# Mutations in a minibinder against a SAV-6107-like HEPN domain protein

Target, a SAV-6107-like HEPN domain-containing protein from Actinomycetota: MTTGNAIETKVVVDAHRLLDQAIRIADDGDLVADRAERYRLYYLAALRTAGAALAVLESRRRAPRGQRNAWVRLGAQGSTAPESGVERFADFFAAHSVVRQRIETGLVHDVEQAAVARLRVGLTDFIATTESILADYEQGKASSESRTA

Starting binder, 75 residues: SEARESIKEWVREQAKKMSFRELLAHYFNVYPILHRVRRELRAAGLDGLPDSRLIVAMIEDVIEAIEERMFELDR

Co-folded model of the target and the binder:
Amino acid sequence: MTTGNAIETKVVVDAHRLLDQAIRIADDGDLVADRAERYRLYYLAALRTAGAALAVLESRRRAPRGQRNAWVRLGAQGSTAPESGVERFADFFAAHSVVRQRIETGLVHDVEQAAVARLRVGLTDFIATTESILADYEQGKASSESRTA
Amino acid sequence: SEARESIKEWVREQAKKMSFRELLAHYFNVYPILHRVRRELRAAGLDGLPDSRLIVAMIEDVIEAIEERMFELDR
């Protein structure tokens, strides 16, 4: 248990703003006809959602040193804090990162509608889970309004 | 605008009366409202209109005023 049971305002604000960005990107993606562009937008929204979840989770438990991959970091948090419910999303979106990379290189990619739909459903679940993580974090701050310092 | 500034100042005054706990609760609740308003305006084809942008901006002003107070209390 590290110091800082107290909630940091910056963590709350950063997480909410990233989640807002994710929701806006997902909503924009819903209006796009091109499957590859929709897939790219949904994956980008997932990265923003991961950023929001990690802002909270990593405030309590340090990220692995030097690790930049969001899904690896999220998986590490899910393993040590299974109640967060994020481990399955780490696995799910890591699998989709290969497809996203191939789209971005512009080689030859045709994205199945079923794959886009599965990604969107997973994104919806991940956003909801992240909202719950944020709510739980904020409840801890609400119970100890001011820090002893 | 004058309306935005008046509402933002009123929110600042209300926020001064709130505990950090109360501010957090309002902050968490206001974002779903912002998301819903944006979605409804877009679905209606109204999101580009000045009045619609004003409504969204006013909600964003509420968020900002709450953030300001939360940062003041967190120092």

The site ran along the target helix from Thr9 to Leu31, with an adjacent loop and a second helix bearing Glu138. The binder met it with helices 2 and 3. All structures and binding effects below were computed, not measured. Each design was compared with the parent sequence, the best one up to that point.

## Phe20His and Asp74Arg

Binder Phe20 grazed target Thr9, while binder Asp74 packed against it and formed a hydrogen bond. Predicted binding was much weaker. His20 took up a hydrogen bond to Thr9, but Arg74 scarcely reached it. Arginine may have fitted poorly here, although either mutation could have been responsible.

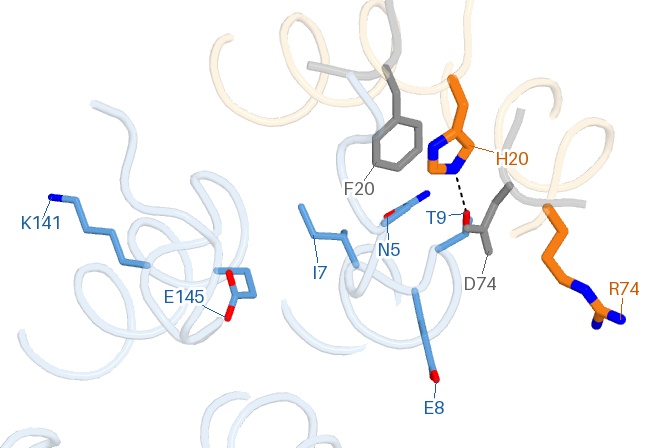
Phe20His and Asp74Arg near target Ile7 and Thr9, with old side chains gray, new ones orange and target residues blue. These views use one predicted model apiece and draw its polar contacts as dashes; the text goes by what most predictions agree on, which may be fewer bonds.

## Arg21Tyr, Glu67Lys and Phe71Met

Binder Arg21 brushed target Ala142, Glu67 formed a salt bridge with target Arg17, and Phe71 covered target Thr9, Lys10 and Val13. The predicted effect was strongly negative. No reliable complex emerged, but placing lysine opposite Arg17 plausibly turned attraction into repulsion.

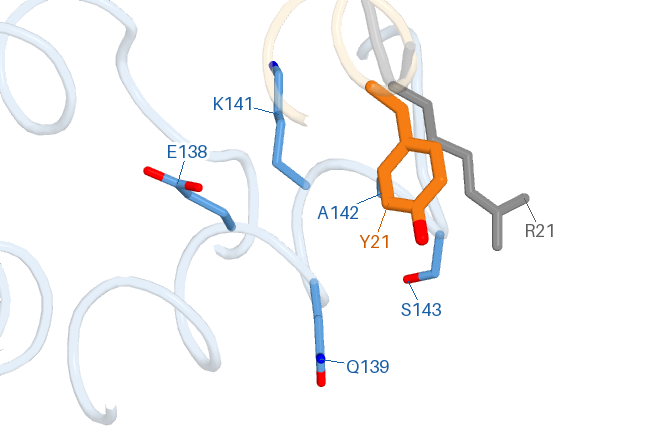
Arg21Tyr near target Ala142, overlaid on the parent pose.

## Arg21Ala and His35Phe

Binder Arg21 was peripheral, whereas His35 hydrogen-bonded to target Asp20 and rested on target Ile23. Predicted affinity fell sharply. The binding mode was uncertain; phenylalanine's inability to hydrogen-bond to Asp20 was one possible cause.

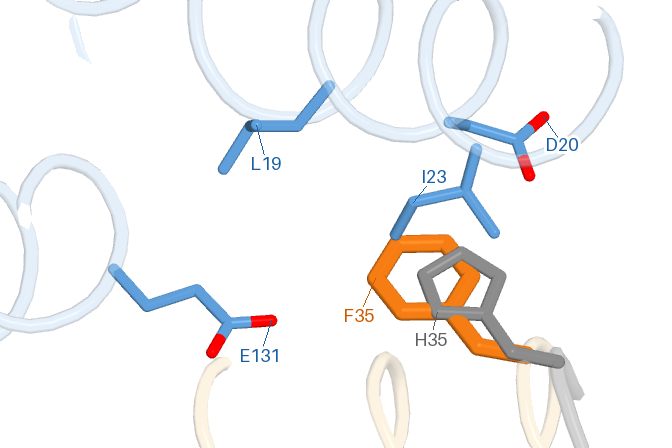
His35Phe beside target Asp20 and Ile23.

## Leu24Val, His35Arg and Phe71Glu

Binder Leu24 lay against target Ile7, Val12 and Glu138, His35 engaged target Asp20, and Phe71 covered target Val13. Together, the mutations were predicted to be very harmful. The binder could not be placed reliably. Replacing an aromatic ring with a charge over nonpolar Val13 may have been costly.

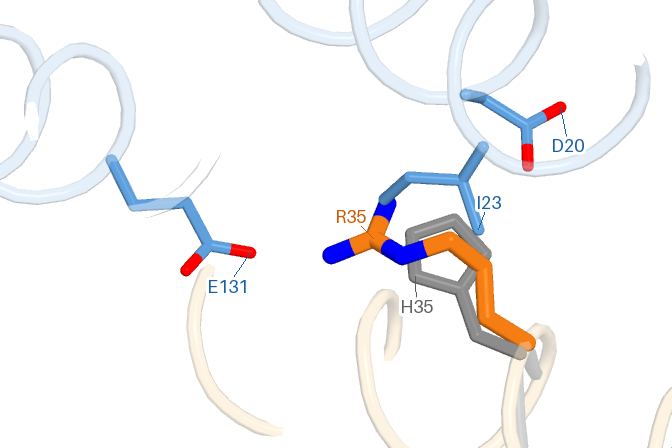
His35Arg near target Asp20 and Ile23, overlaid on the parent pose.

## Leu24Phe, Glu67Asp and Met70Ile

Binder Leu24 touched target Ile7 and Val12, Glu67 paired with target Arg17, and Met70 leaned on target Thr9. This design had far lower predicted affinity. Its orientation was unresolved. Aspartate kept the charge but may have been too short for Arg17, and either hydrophobic replacement could have disturbed packing.

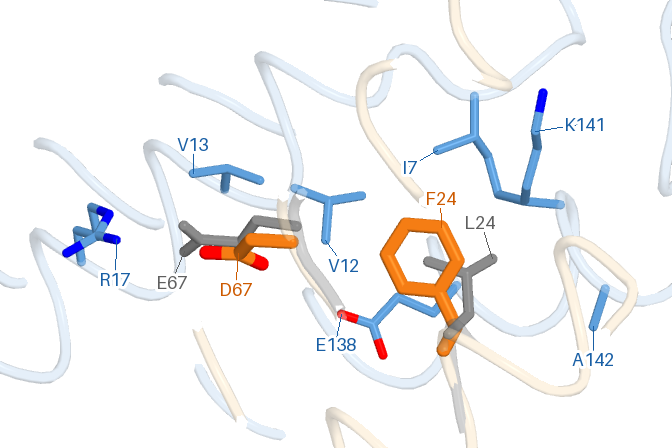
Leu24Phe and Glu67Asp near target Val12 and Arg17, overlaid on the parent pose.

## Leu24Arg, Tyr27Met and His35Tyr

Binder Leu24 and Tyr27 shared target Val12, with Tyr27 also touching target Val13 and His16; binder His35 bonded to target Asp20. The combination was expected to hurt considerably. No dependable structure resulted. A charge beside Val12, or a larger ring beside Asp20, may have been poorly accommodated.

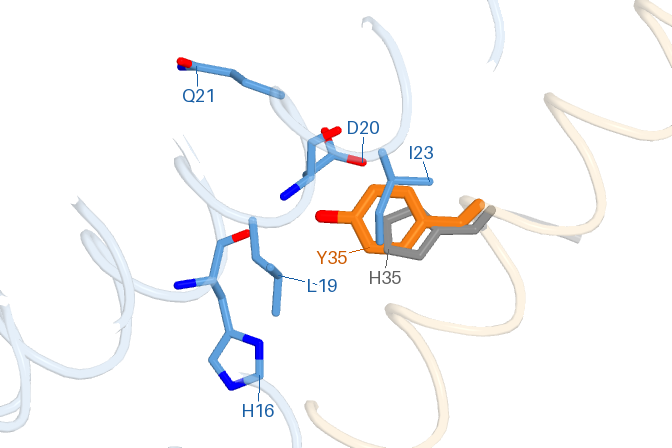
His35Tyr near target Asp20 and Ile23, overlaid on the parent pose.

## Phe20Leu

Binder Phe20 made only glancing contact with target Thr9. The mutation was predicted to be harmless, with no clear gain, and was not kept. Leucine touched Thr9 just as lightly. Binder Asp74 lost its hydrogen bond to Thr9, suggesting that this bond contributed little.

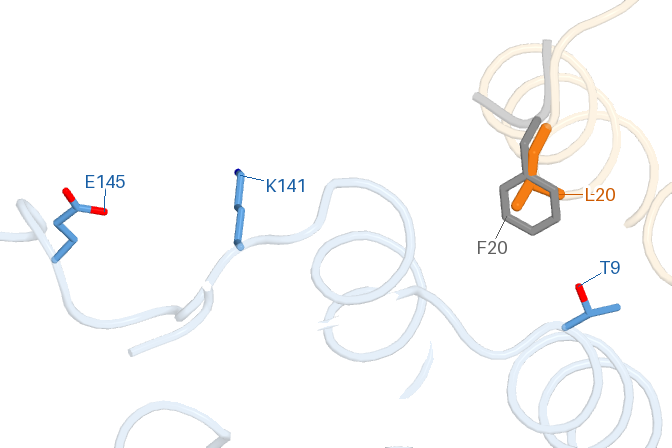
Phe20Leu near target Thr9 and Lys141.

## Tyr27Thr, Tyr31Phe and Leu34Asn

Binder Tyr27 spanned target Val12, Val13 and His16, Tyr31 lay on target His16 and Asp20, and Leu34 skimmed that aspartate. Predicted binding weakened greatly. Without a trustworthy complex, the cause was unclear, though exchanging leucine for asparagine, which favors helices less, could have unsettled helix 2.

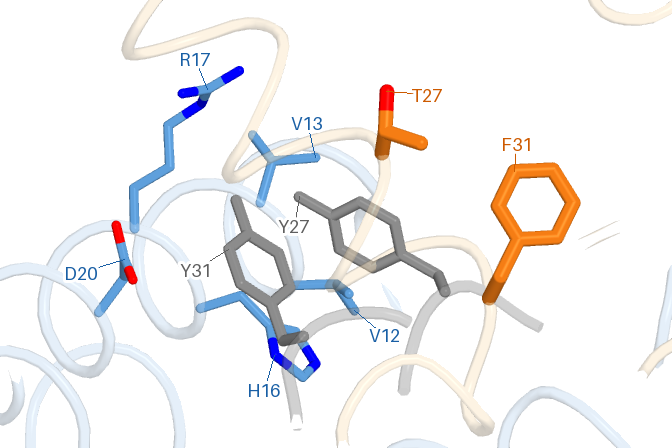
Tyr27Thr and Tyr31Phe near target Val13, His16 and Asp20, overlaid on the parent pose.

## Tyr27Thr

Here binder Tyr27, which covered target Val12, Val13 and His16, was replaced alone. Predicted affinity was essentially unchanged, and the parent sequence stood. Threonine retained only the His16 contact. The ring thus appeared dispensable, and the preceding loss probably required Tyr31Phe, Leu34Asn or both.

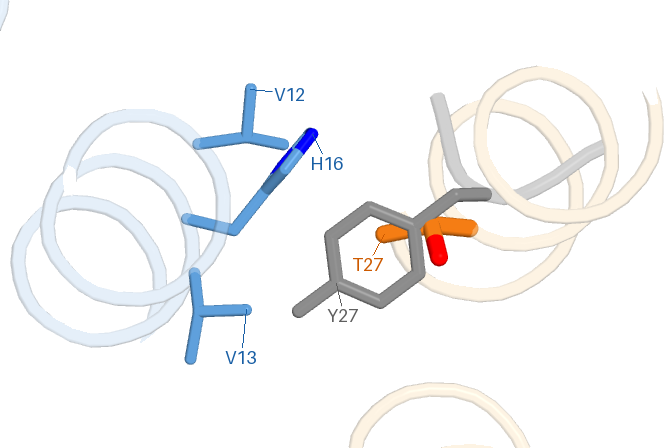
Tyr27Thr beside target Val12, Val13 and His16.

## His35Arg and Ile66Thr

Binder His35 hydrogen-bonded to target Asp20 and packed against target Ile23; Ile66 had no persistent target contact. Predicted binding was much stronger, and this design became the parent sequence.

Arg35 formed a salt bridge with Asp20 and still lay on Ile23, while Thr66 made no lasting contact. Arginine probably suited this spot by combining a positive tip for the carboxylate with an aliphatic stem for the isoleucine, although the mutations were not separated. Its earlier appearance had included Leu24Val and Phe71Glu, which may have masked any benefit.

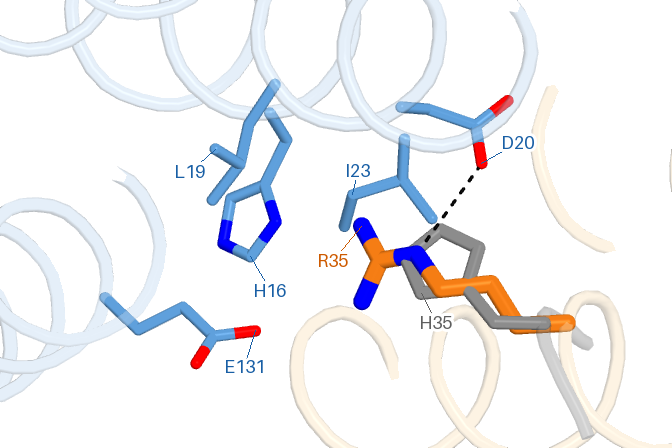
His35Arg beside target Asp20 and Ile23.

## Arg38Glu and Glu67Leu

Binder Arg38 formed a salt bridge with target Asp20 despite lying near positively charged target Arg24, and binder Glu67 paired with target Arg17. Changing both was predicted to be very harmful. No credible binding mode remained. Glu38 would likely have repelled Asp20, and leucine offered Arg17 no countercharge.

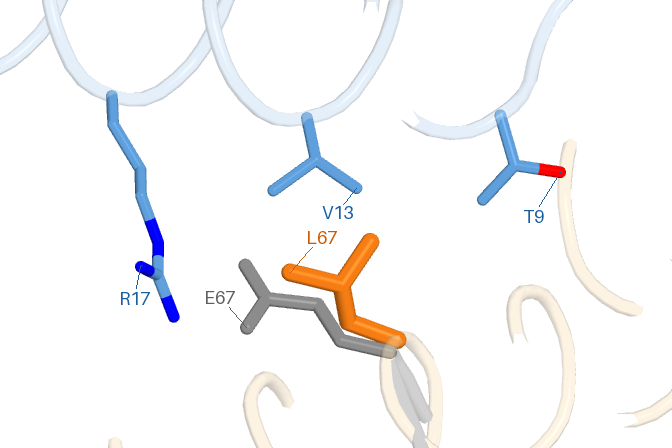
Glu67Leu near target Val13 and Arg17, overlaid on the parent pose.

## Phe28Met and Arg35Lys

Binder Phe28 contacted target His16, Leu134, Ala135 and Glu138, and Arg35 was paired with target Asp20. Predicted affinity was far lower. Met28 packed only on Glu138. Lys35 stayed on target Ile23 but bridged to target Glu131 instead of Asp20. This switch suggested that positive charge alone was insufficient, though methionine may also have contributed.

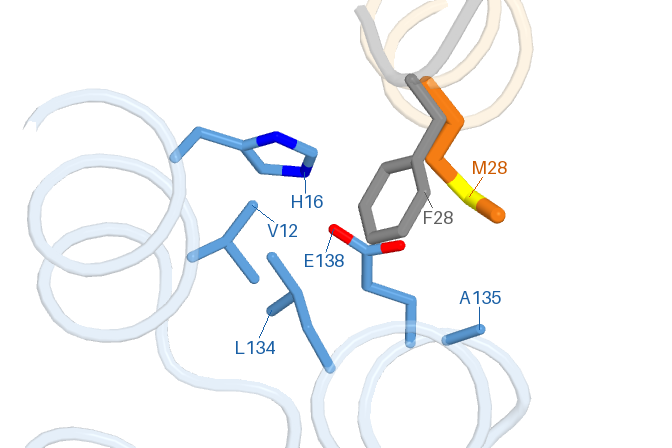
Phe28Met near target His16, Ala135 and Glu138.

## Arg38Val and Glu67Arg

Binder Arg38 and Glu67 formed salt bridges with target Asp20 and Arg17, respectively. The predicted effect of replacing them was strongly negative. The complex was poorly defined. Valine could not pair with Asp20, and Arg67 presumably faced a like charge.

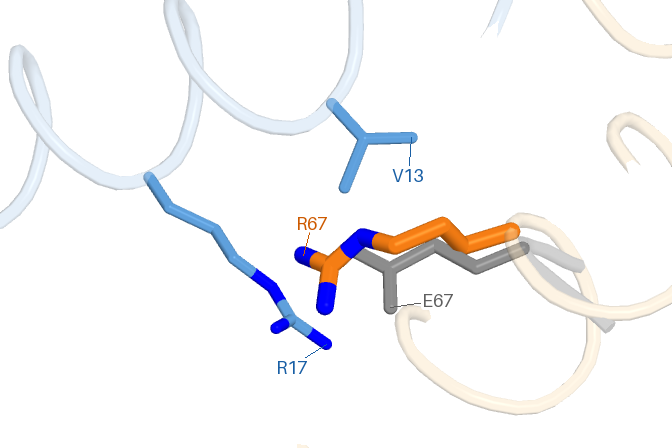
Glu67Arg near target Val13 and Arg17, overlaid on the parent pose.

## Phe28Ala

Binder Phe28 lay between target His16 and the helix carrying Leu134, Ala135 and Glu138. Its truncation was expected to help and was carried forward. Alanine only brushed His16 and Glu138, and binder Asp74 lost its hydrogen bond to target Thr9.

The contacts did not explain the gain, though a smaller side chain may have relieved crowding. Because the ring was unnecessary, Arg35Lys became the likelier cause of the loss seen alongside Phe28Met.

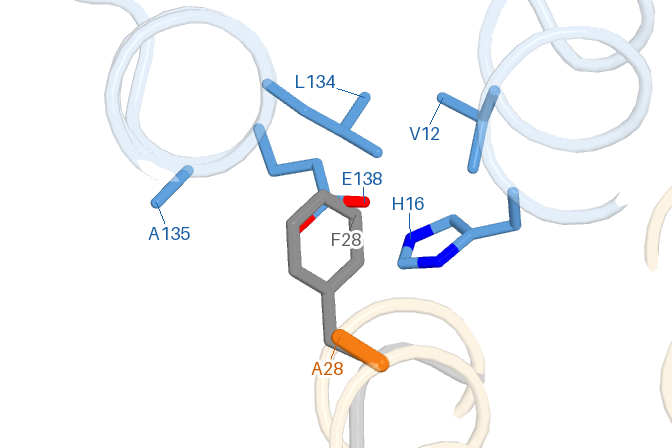
Phe28Ala near target His16, Ala135 and Glu138.

## Leu24Val, Tyr31Phe and Asp74Gln

Binder Leu24 touched target Ile7, Val12 and Glu138, Tyr31 rested on target His16 and Asp20, and Asp74 packed against target Thr9. Predicted affinity was higher, and all three mutations entered the parent sequence.

Val24 kept only the Glu138 contact, and Phe31 packed as tyrosine had. Gln74 hydrogen-bonded to the target backbone at Ile7 and Thr9 and to the Thr9 side chain, and it packed on Glu8. Binder Met70 also gained contact with target Val12. Glutamine's longer, neutral amide can both donate and accept hydrogen bonds, which plausibly suited the exposed backbone, but its contribution was not isolated.

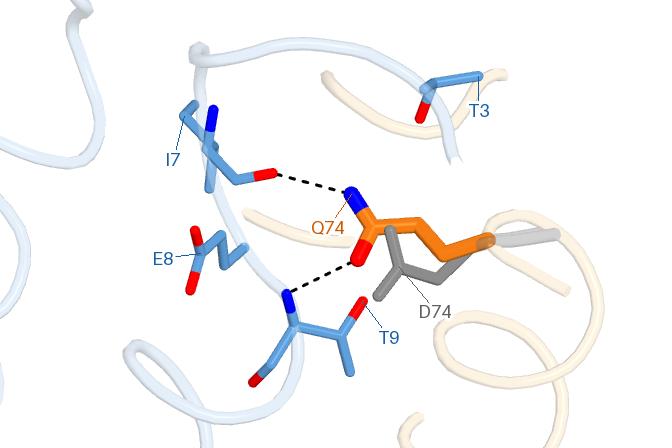
Asp74Gln beside target Ile7, Glu8 and Thr9.

## Ile63Val and Met70Lys

Binder Ile63 grazed target Arg17, while Met70 packed against target Thr9 and Val12 and made a backbone hydrogen bond to Thr9. The pair was expected to hurt substantially. No reliable placement was found. Burying lysine's charge against Val12 seemed a likelier cause than trimming the marginal isoleucine.

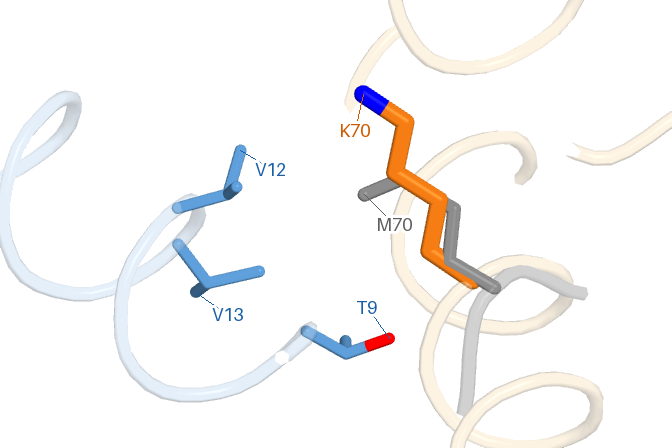
Met70Lys near target Thr9 and Val12, overlaid on the parent pose.

## Phe20Leu in the updated parent sequence

Binder Phe20 now packed against target Ile7. The predicted effect was neutral, and phenylalanine was retained. Leucine only skimmed target Ile7 and Thr9, suggesting that close packing at this edge mattered little.

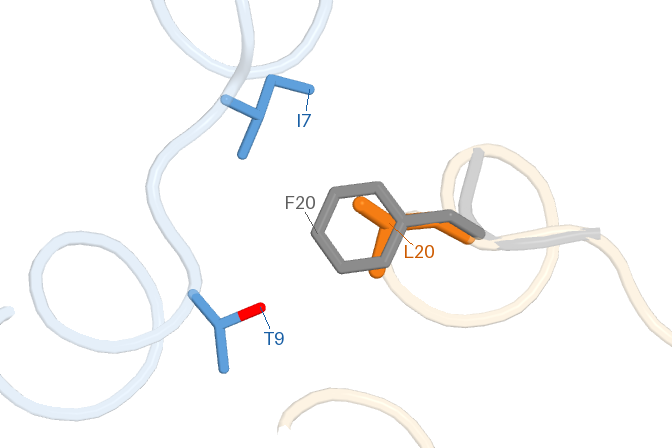
Phe20Leu near target Ile7 and Thr9.

## Final design

The best design carried Leu24Val, Phe28Ala, Tyr31Phe, His35Arg, Ile66Thr and Asp74Gln. Its interface was modelled with confidence, and its predicted binding was much stronger than that of the starting binder.

Final sequence: SEARESIKEWVREQAKKMSFRELVAHYANVFPILRRVRRELRAAGLDGLPDSRLIVAMIEDVIEATEERMFELQR

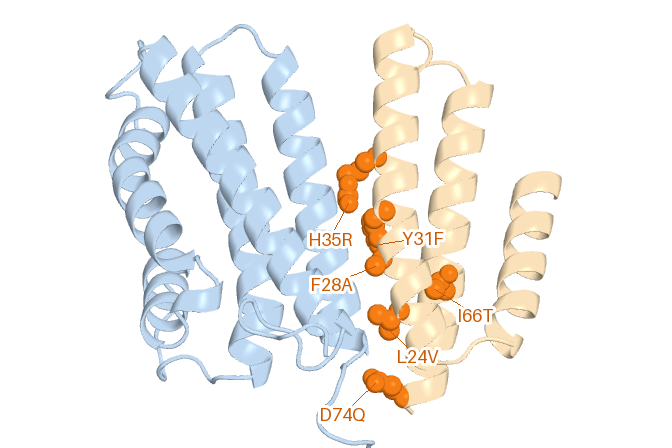
The final complex, with the target pale blue, the binder pale orange and mutated side chains as orange spheres.

## What the predictions favored

The predictions favored arginines along binder helix 2 facing the target's acidic residues: Arg35 and Arg38 at Asp20, Arg39 at Asp27, and Arg42 at Asp28, although the last two were never varied. On helix 3, binder Glu67 complemented target Arg17, Met70 and Phe71 supplied nonpolar cover from target Thr9 to Val13, and Gln74 offered a neutral amide to the target backbone.

Binder position 31 kept an aromatic ring over target His16 but did not need a hydroxyl. Alanine was preferred to phenylalanine at binder position 28, while positions 20, 24 and 27 tolerated smaller residues.

The predictions disfavored designs that replaced binder Arg38 or Glu67, put lysine or a bulky aromatic at 35, or introduced charge at 24, 70 or 71. These cautions all came from combined mutations, so the cost of each alone remained uncertain.